# Fitting a nanobody to a DUF2922 protein

The surface covered by the binder in this study comprised a β-strand, a neighbouring helix and the loop after that helix, all on a bacterial DUF2922 domain-containing protein. The binder was a nanobody (VHH) of 119 residues. All structures and changes in binding described here were predicted by computer, and none was measured at the bench.

Target sequence: MAKSLSMTFLNEEGKKSSITLNNVKEDVTEAEVKAAMDVILAKNIFTSGGLDLKSKDSAHIVERNSSSLTVK

Starting nanobody: QVKLQESGGGLVQPGGSLRLSCASSVPLFSLDFIGWYRQAPGKQRELVAGILDGDLELYADSVKGRFTISRDDAKNTVFLQMNSLTTEDTAVYYCNALLELRGREYRYWGQGTQVTVSS

Residues are numbered sequentially along each chain, without an antibody numbering scheme. Each step altered the working design, meaning the best design up to that point.

## 1. Glu57Phe

Glu57Phe, in the nanobody's CDR2 loop, was predicted to be tolerated, without benefit. The starting design had no reliable placement on the target, and in the variant the new ring only grazed target Thr20, Leu21 and Asn22. The starting sequence remained the working design.

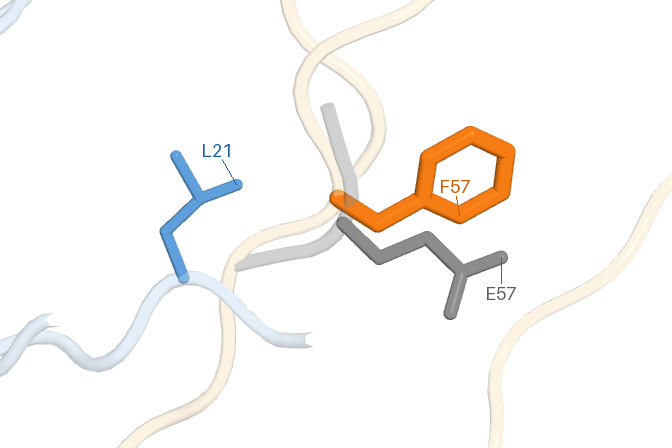
Glu57Phe beside target Leu21, with the old side chain in gray, the new one in orange and the target in blue. These views use one predicted model apiece and draw its polar contacts as dashes; the text follows the consensus of the predictions, so the two can differ.

## 2. Leu58Ser

At the next CDR2 position, Leu58Ser was predicted to be damaging and was dropped. Serine offers far less nonpolar surface than leucine, but neither design was placed firmly enough to identify a lost contact.

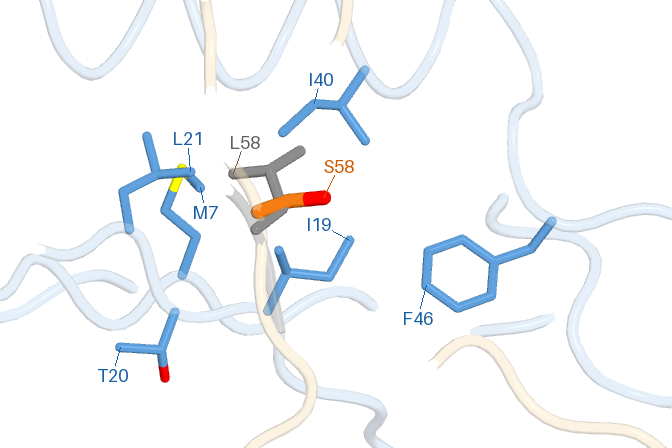
Leu58Ser among target Met7, Ile19, Thr20, Leu21, Ile40 and Phe46.

## 3. Leu58Pro

The prediction for Leu58Pro was neutral. The proline ring rested against Leu21 of the target strand, but this brought no overall gain, and leucine stayed.

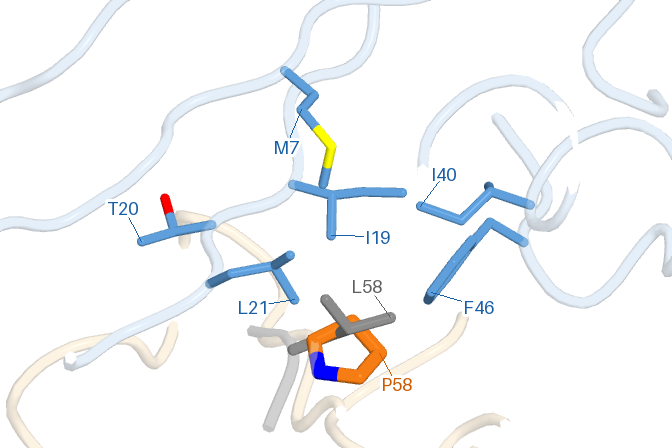
Leu58Pro among target Met7, Ile19, Thr20, Leu21, Ile40 and Phe46.

## 4. Phe33Leu/Arg107Val

The pair Phe33Leu/Arg107Val was computed to be damaging and was discarded. It removed an aromatic ring from CDR1 and a positive charge from CDR3. With no dependable model of the complex, the loss could not be traced to either substitution.

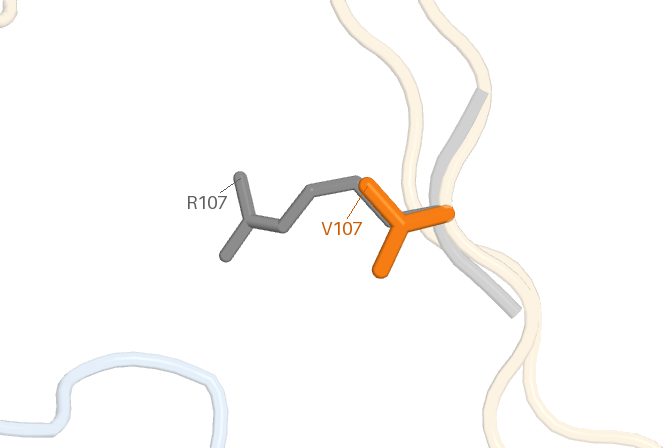
Arg107Val, with the old binder overlaid on the new pose and no target residue near enough to draw.

## 5. Leu58Ile

Leu58Ile was predicted to be damaging, so leucine was again retained. Isoleucine is similarly hydrophobic but branches closer to the backbone. Shape may therefore have mattered, although the binder's position was too uncertain to show how.

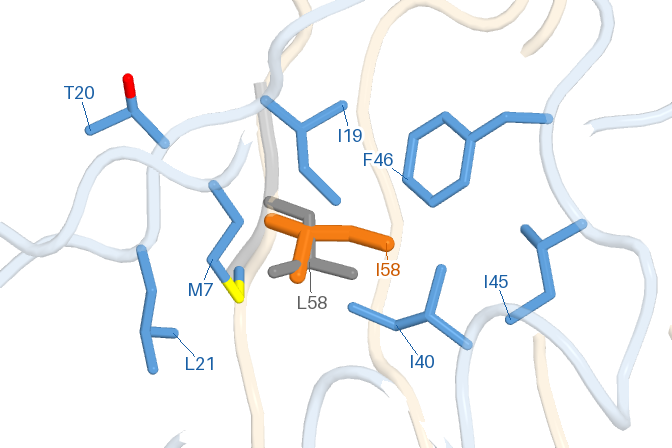
Leu58Ile with target residues including Ile19, Leu21, Ile40, Ile45 and Phe46.

## 6. Glu57Arg

The charge reversal Glu57Arg appeared tolerated in the prediction but was not adopted. A positive side chain here settled the nanobody on the target no better than a negative one.

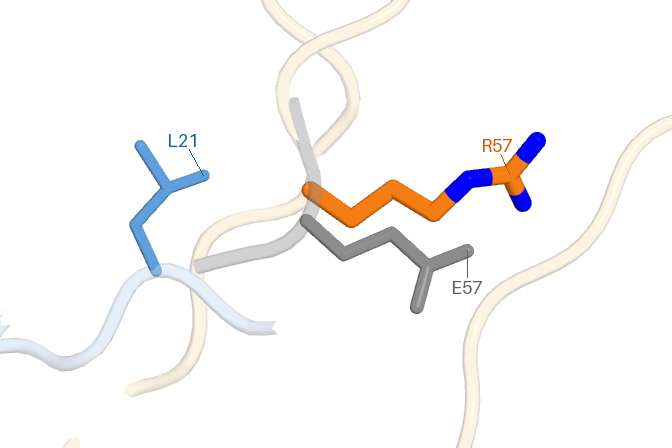
Glu57Arg near target Leu21.

## 7. Glu100Leu

In CDR3, Glu100Leu was predicted to be damaging, and glutamate was kept. The result suggested that the carboxylate was useful, though neither design yielded trustworthy contacts to confirm this.

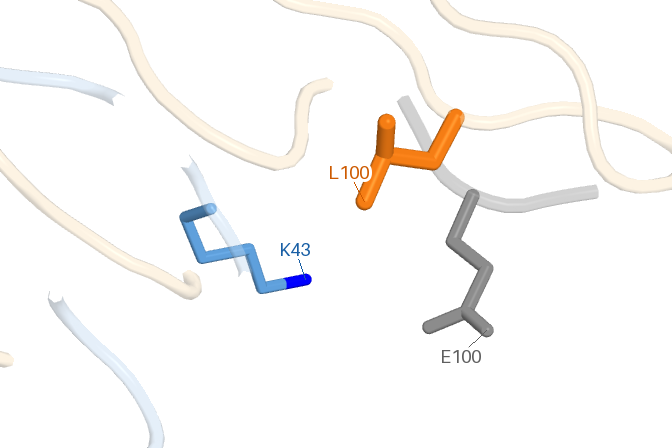
Glu100Leu near target Lys43.

## 8. Glu57Asp/Tyr59Asn

Glu57Asp/Tyr59Asn left predicted binding essentially unchanged. Shortening the acid and exchanging an aromatic ring for a small amide in CDR2 still gave no well-defined complex, and the working design stood.

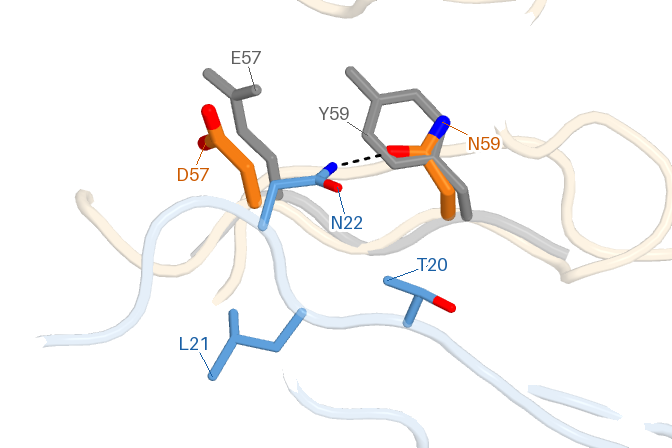
Glu57Asp/Tyr59Asn alongside target Thr20, Leu21 and Asn22.

## 9. Glu105Asp

Glu105Asp, in CDR3, was predicted to be advantageous and entered the working design. The nanobody now had a credible placement, in which Asp105 lay against Lys43 at the end of the target helix and formed a salt bridge with it. Aspartate carries the same charge as glutamate on a shorter, less flexible side chain, which may have held the carboxylate better for this pairing.

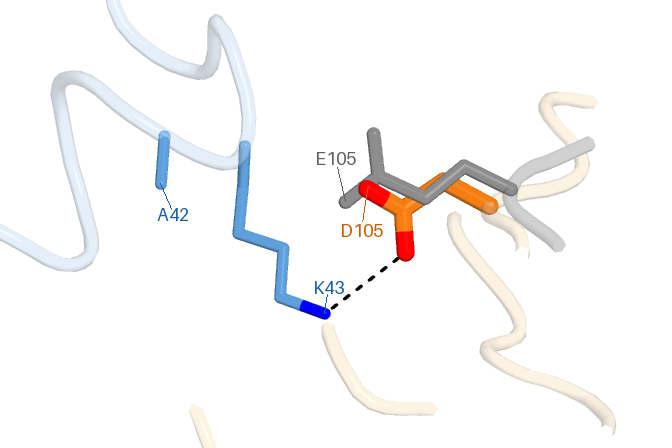
Glu105Asp beside target Ala42 and Lys43.

## 10. Glu57Tyr/Asp105Met

Together, Glu57Tyr/Asp105Met were predicted to be damaging and were rejected. In the working design, Glu57 shared a backbone hydrogen bond with target Asn22, and Asp105 paired with target Lys43. The variant could no longer be placed reliably. Methionine's inability to form a salt bridge was a plausible cause, but the tyrosine may also have contributed.

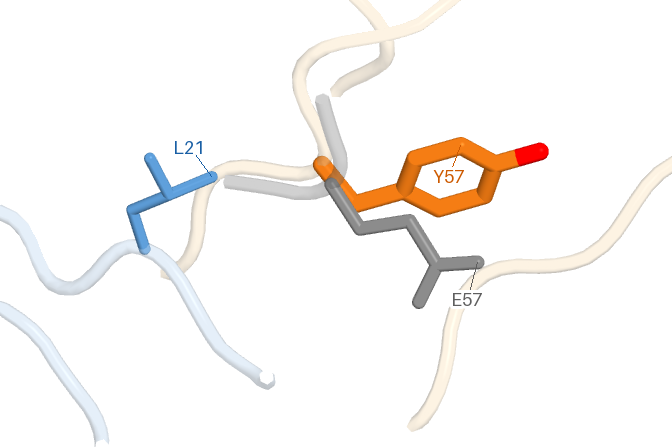
Glu57Tyr near target Leu21.

## 11. Glu57Gly

Glu57Gly was computed to be damaging, and the working design kept its glutamate. The complex became ill-defined, leaving no evidence of the backbone bond to target Asn22. Glycine can make such a bond, so added flexibility in this version of CDR2 may have been responsible.

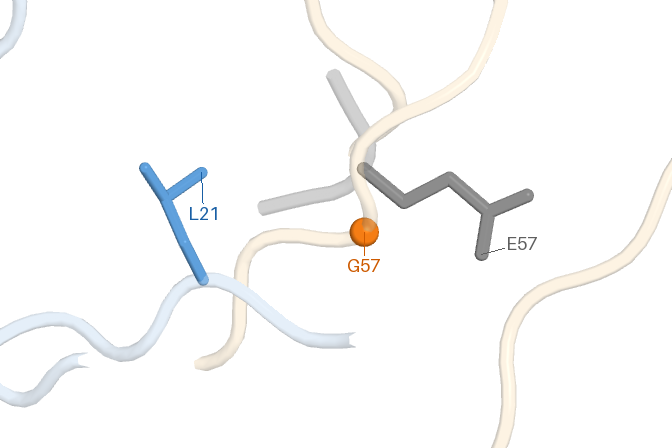
Glu57Gly near target Leu21.

## 12. Asp55Trp/Leu56Gly

The CDR2 pair Asp55Trp/Leu56Gly was predicted to be strongly advantageous, and both substitutions were carried forward. Asp55 had made no consistent contact, whereas Trp55 lay against target Leu21, Glu32, Ala35 and Ala36, spanning strand and helix. Leu56 had packed against target Leu21, which Gly56 only brushed. Elsewhere, binder Leu58 lost its contact with target Ile40, and binder Asp61 its hydrogen bond to target Thr20.

A broad indole ring suits a surface of leucine and small alanines, and removing the adjacent side chain may have made room for it. The substitutions arrived together, however, so this step did not separate their contributions.

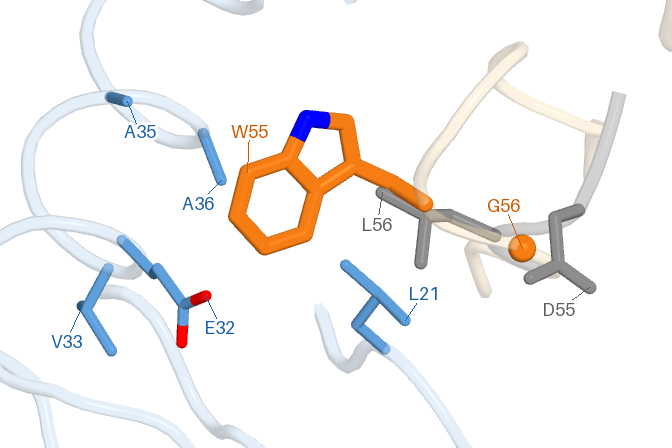
Asp55Trp/Leu56Gly with target Leu21, Glu32, Val33, Ala35 and Ala36, the old binder overlaid on the new pose.

## 13. Leu52Asn/Asp105Leu

Leu52Asn/Asp105Leu was predicted to be severely damaging and was set aside. Leu52 in CDR2 had touched target Val39, and Asp105 had paired with target Lys43, but the variant had no reliable placement. Offering a polar amide to a hydrophobic patch and a hydrocarbon to a charge could each have been costly.

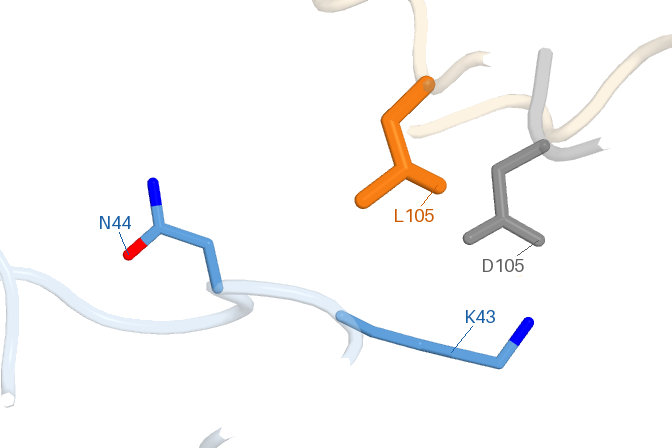
Asp105Leu beside target Lys43 and Asn44.

## 14. Glu57Gly

Made in the loop that now held Trp55 and Gly56, Glu57Gly was predicted to be advantageous and joined the working design. The backbone hydrogen bond to target Asn22 persisted. Binder Trp55 gained contacts with target Val24 and Val28, and binder Leu52 reached target Ile40, although framework Lys64 stopped packing against target Thr20.

The same substitution had been damaging in step 11. Glycine's freedom perhaps became useful only once the loop carried a tryptophan that could settle further into the target surface.

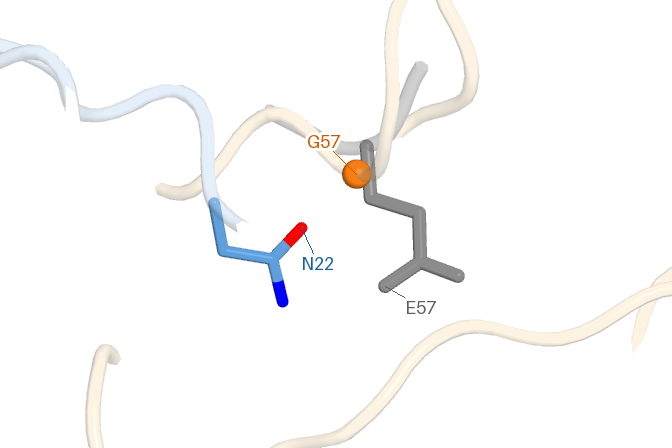
Glu57Gly beside target Asn22.

## 15. Gly57Tyr

The prediction for Gly57Tyr was severely damaging, and glycine stayed. The backbone bond to target Asn22 survived, but the packing gained in step 14 was undone. Trp55 exchanged target Val24 and Val28 for Ala35, and Leu52 moved from target Ile40 back to Val39. Position 57 thus seemed to act through the seating of its neighbours.

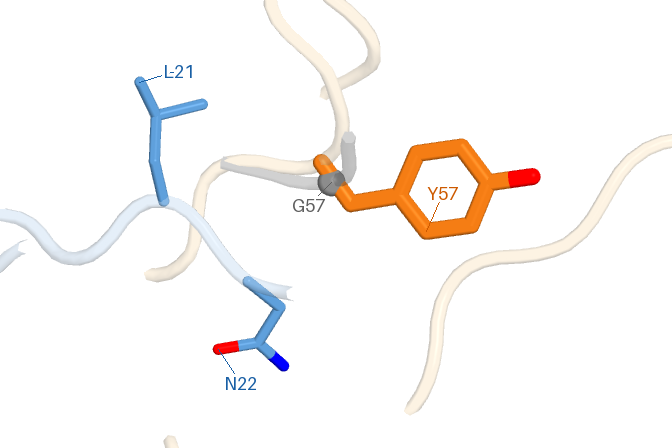
Gly57Tyr beside target Leu21 and Asn22.

## 16. Leu52Ile/Arg107Gln

Leu52Ile/Arg107Gln was computed to be highly damaging and was not kept. Leu52 had rested on target Ile40, and Arg107 had hydrogen-bonded to the backbone of target Lys43. Afterwards the nanobody's position was uncertain. Altered branching at 52, a shorter and uncharged side chain at 107, or both could have accounted for the loss.

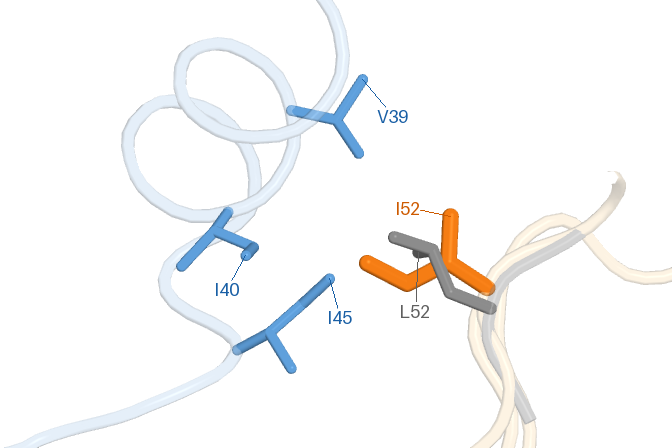
Leu52Ile among target Val39, Ile40 and Ile45.

## 17. Trp55Glu

Trp55Glu was predicted to be severely damaging, so tryptophan remained. Its ring had covered target Leu21, Val24, Val28, Glu32 and Ala36, while glutamate found no lasting partner. New contacts from binder Leu52 to target Val39 and Ile45 did not compensate. This single substitution showed the importance of Trp55 in the model, and an acid was probably ill-suited to a mostly nonpolar patch with a negative charge of its own.

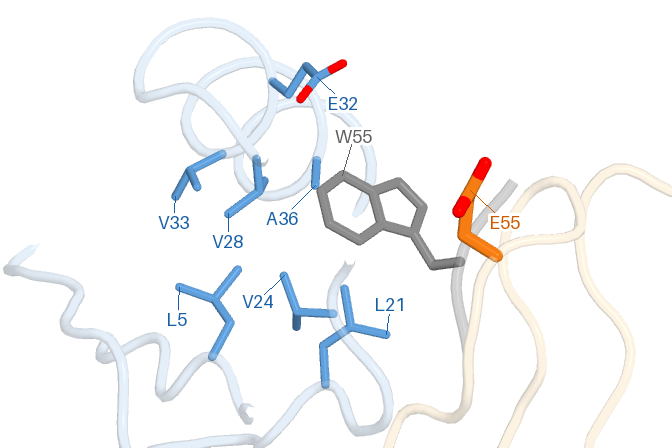
Trp55Glu with target residues including Leu21, Val24, Val28, Glu32 and Ala36.

## 18. Glu100Gln/Asp105Gln

Replacing acids with amides in Glu100Gln/Asp105Gln was predicted to be highly damaging, and the acids were retained. Each had formed a salt bridge with target Lys43. Gln100 still hydrogen-bonded to that lysine and Gln105 still lay against it, while binder Asp32 took up a salt bridge to it. Framework Gln44 also lost contact with target Gly50. Neutral contacts were apparently a poor replacement for charge in CDR3, although the cost could not be divided between the positions.

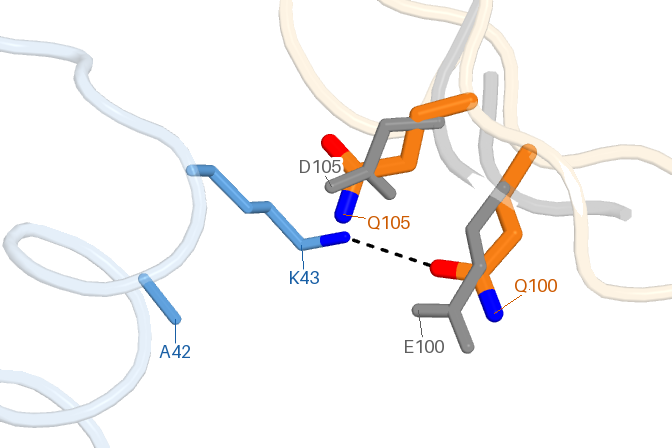
Glu100Gln/Asp105Gln beside target Ala42 and Lys43.

## 19. Leu101Glu

Leu101Glu was predicted to be tolerated, with no gain, and the working design was unchanged. Neither side chain at this CDR3 position engaged the target consistently, which probably explained why so large a chemical change mattered so little.

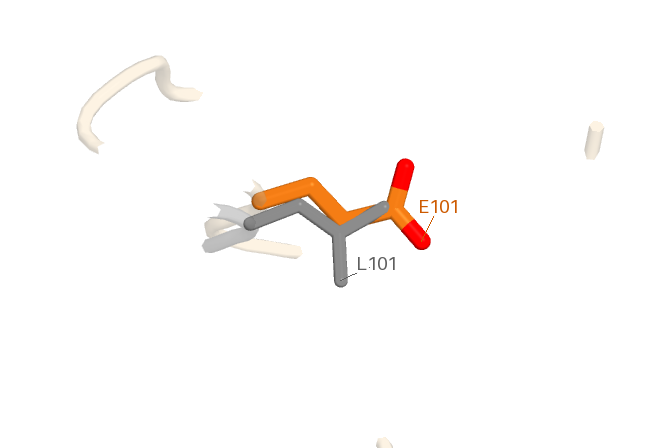
Leu101Glu, with no target residue near enough to draw.

## The final design and the target's preferences

The best design overall was that of step 14, carrying Asp55Trp/Leu56Gly/Glu57Gly/Glu105Asp. Its predicted binding was far better than the starting nanobody's, and its interface was modelled with confidence.

Final nanobody: QVKLQESGGGLVQPGGSLRLSCASSVPLFSLDFIGWYRQAPGKQRELVAGILDGWGGLYADSVKGRFTISRDDAKNTVFLQMNSLTTEDTAVYYCNALLELRGRDYRYWGQGTQVTVSS

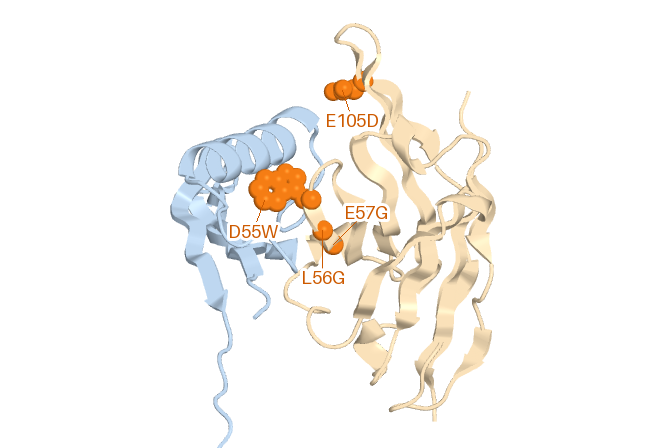
The whole final complex, with the target in pale blue, the binder in pale orange and the side chains that differ from the start as orange spheres.

Along the target strand, the predictions favored backbone pairing, from binder Gly57 to target Asn22 and from binder Tyr59 to target Thr20, with binder Leu58 against target Ile19 and Leu21. At the target loop, binder Phe33 and Leu47 covered Ile45 and Phe46 respectively, and binder Tyr37 hydrogen-bonded to the Ile45 backbone, though none of these loop contacts was tested alone.

The clearest predicted preferences were for a large aromatic side chain at binder position 55, between strand and helix, and for acids at 100 and 105 around target Lys43, with aspartate preferred at 105. The tryptophan fared best with glycines at 56 and 57. Leucine at 52 and arginine at 107 also appeared worth keeping, on the evidence of paired substitutions. The predictions argued against an acid at 55, a bulky residue at 57 once the tryptophan was present, serine or isoleucine at 58, and removal of the negative charges facing target Lys43.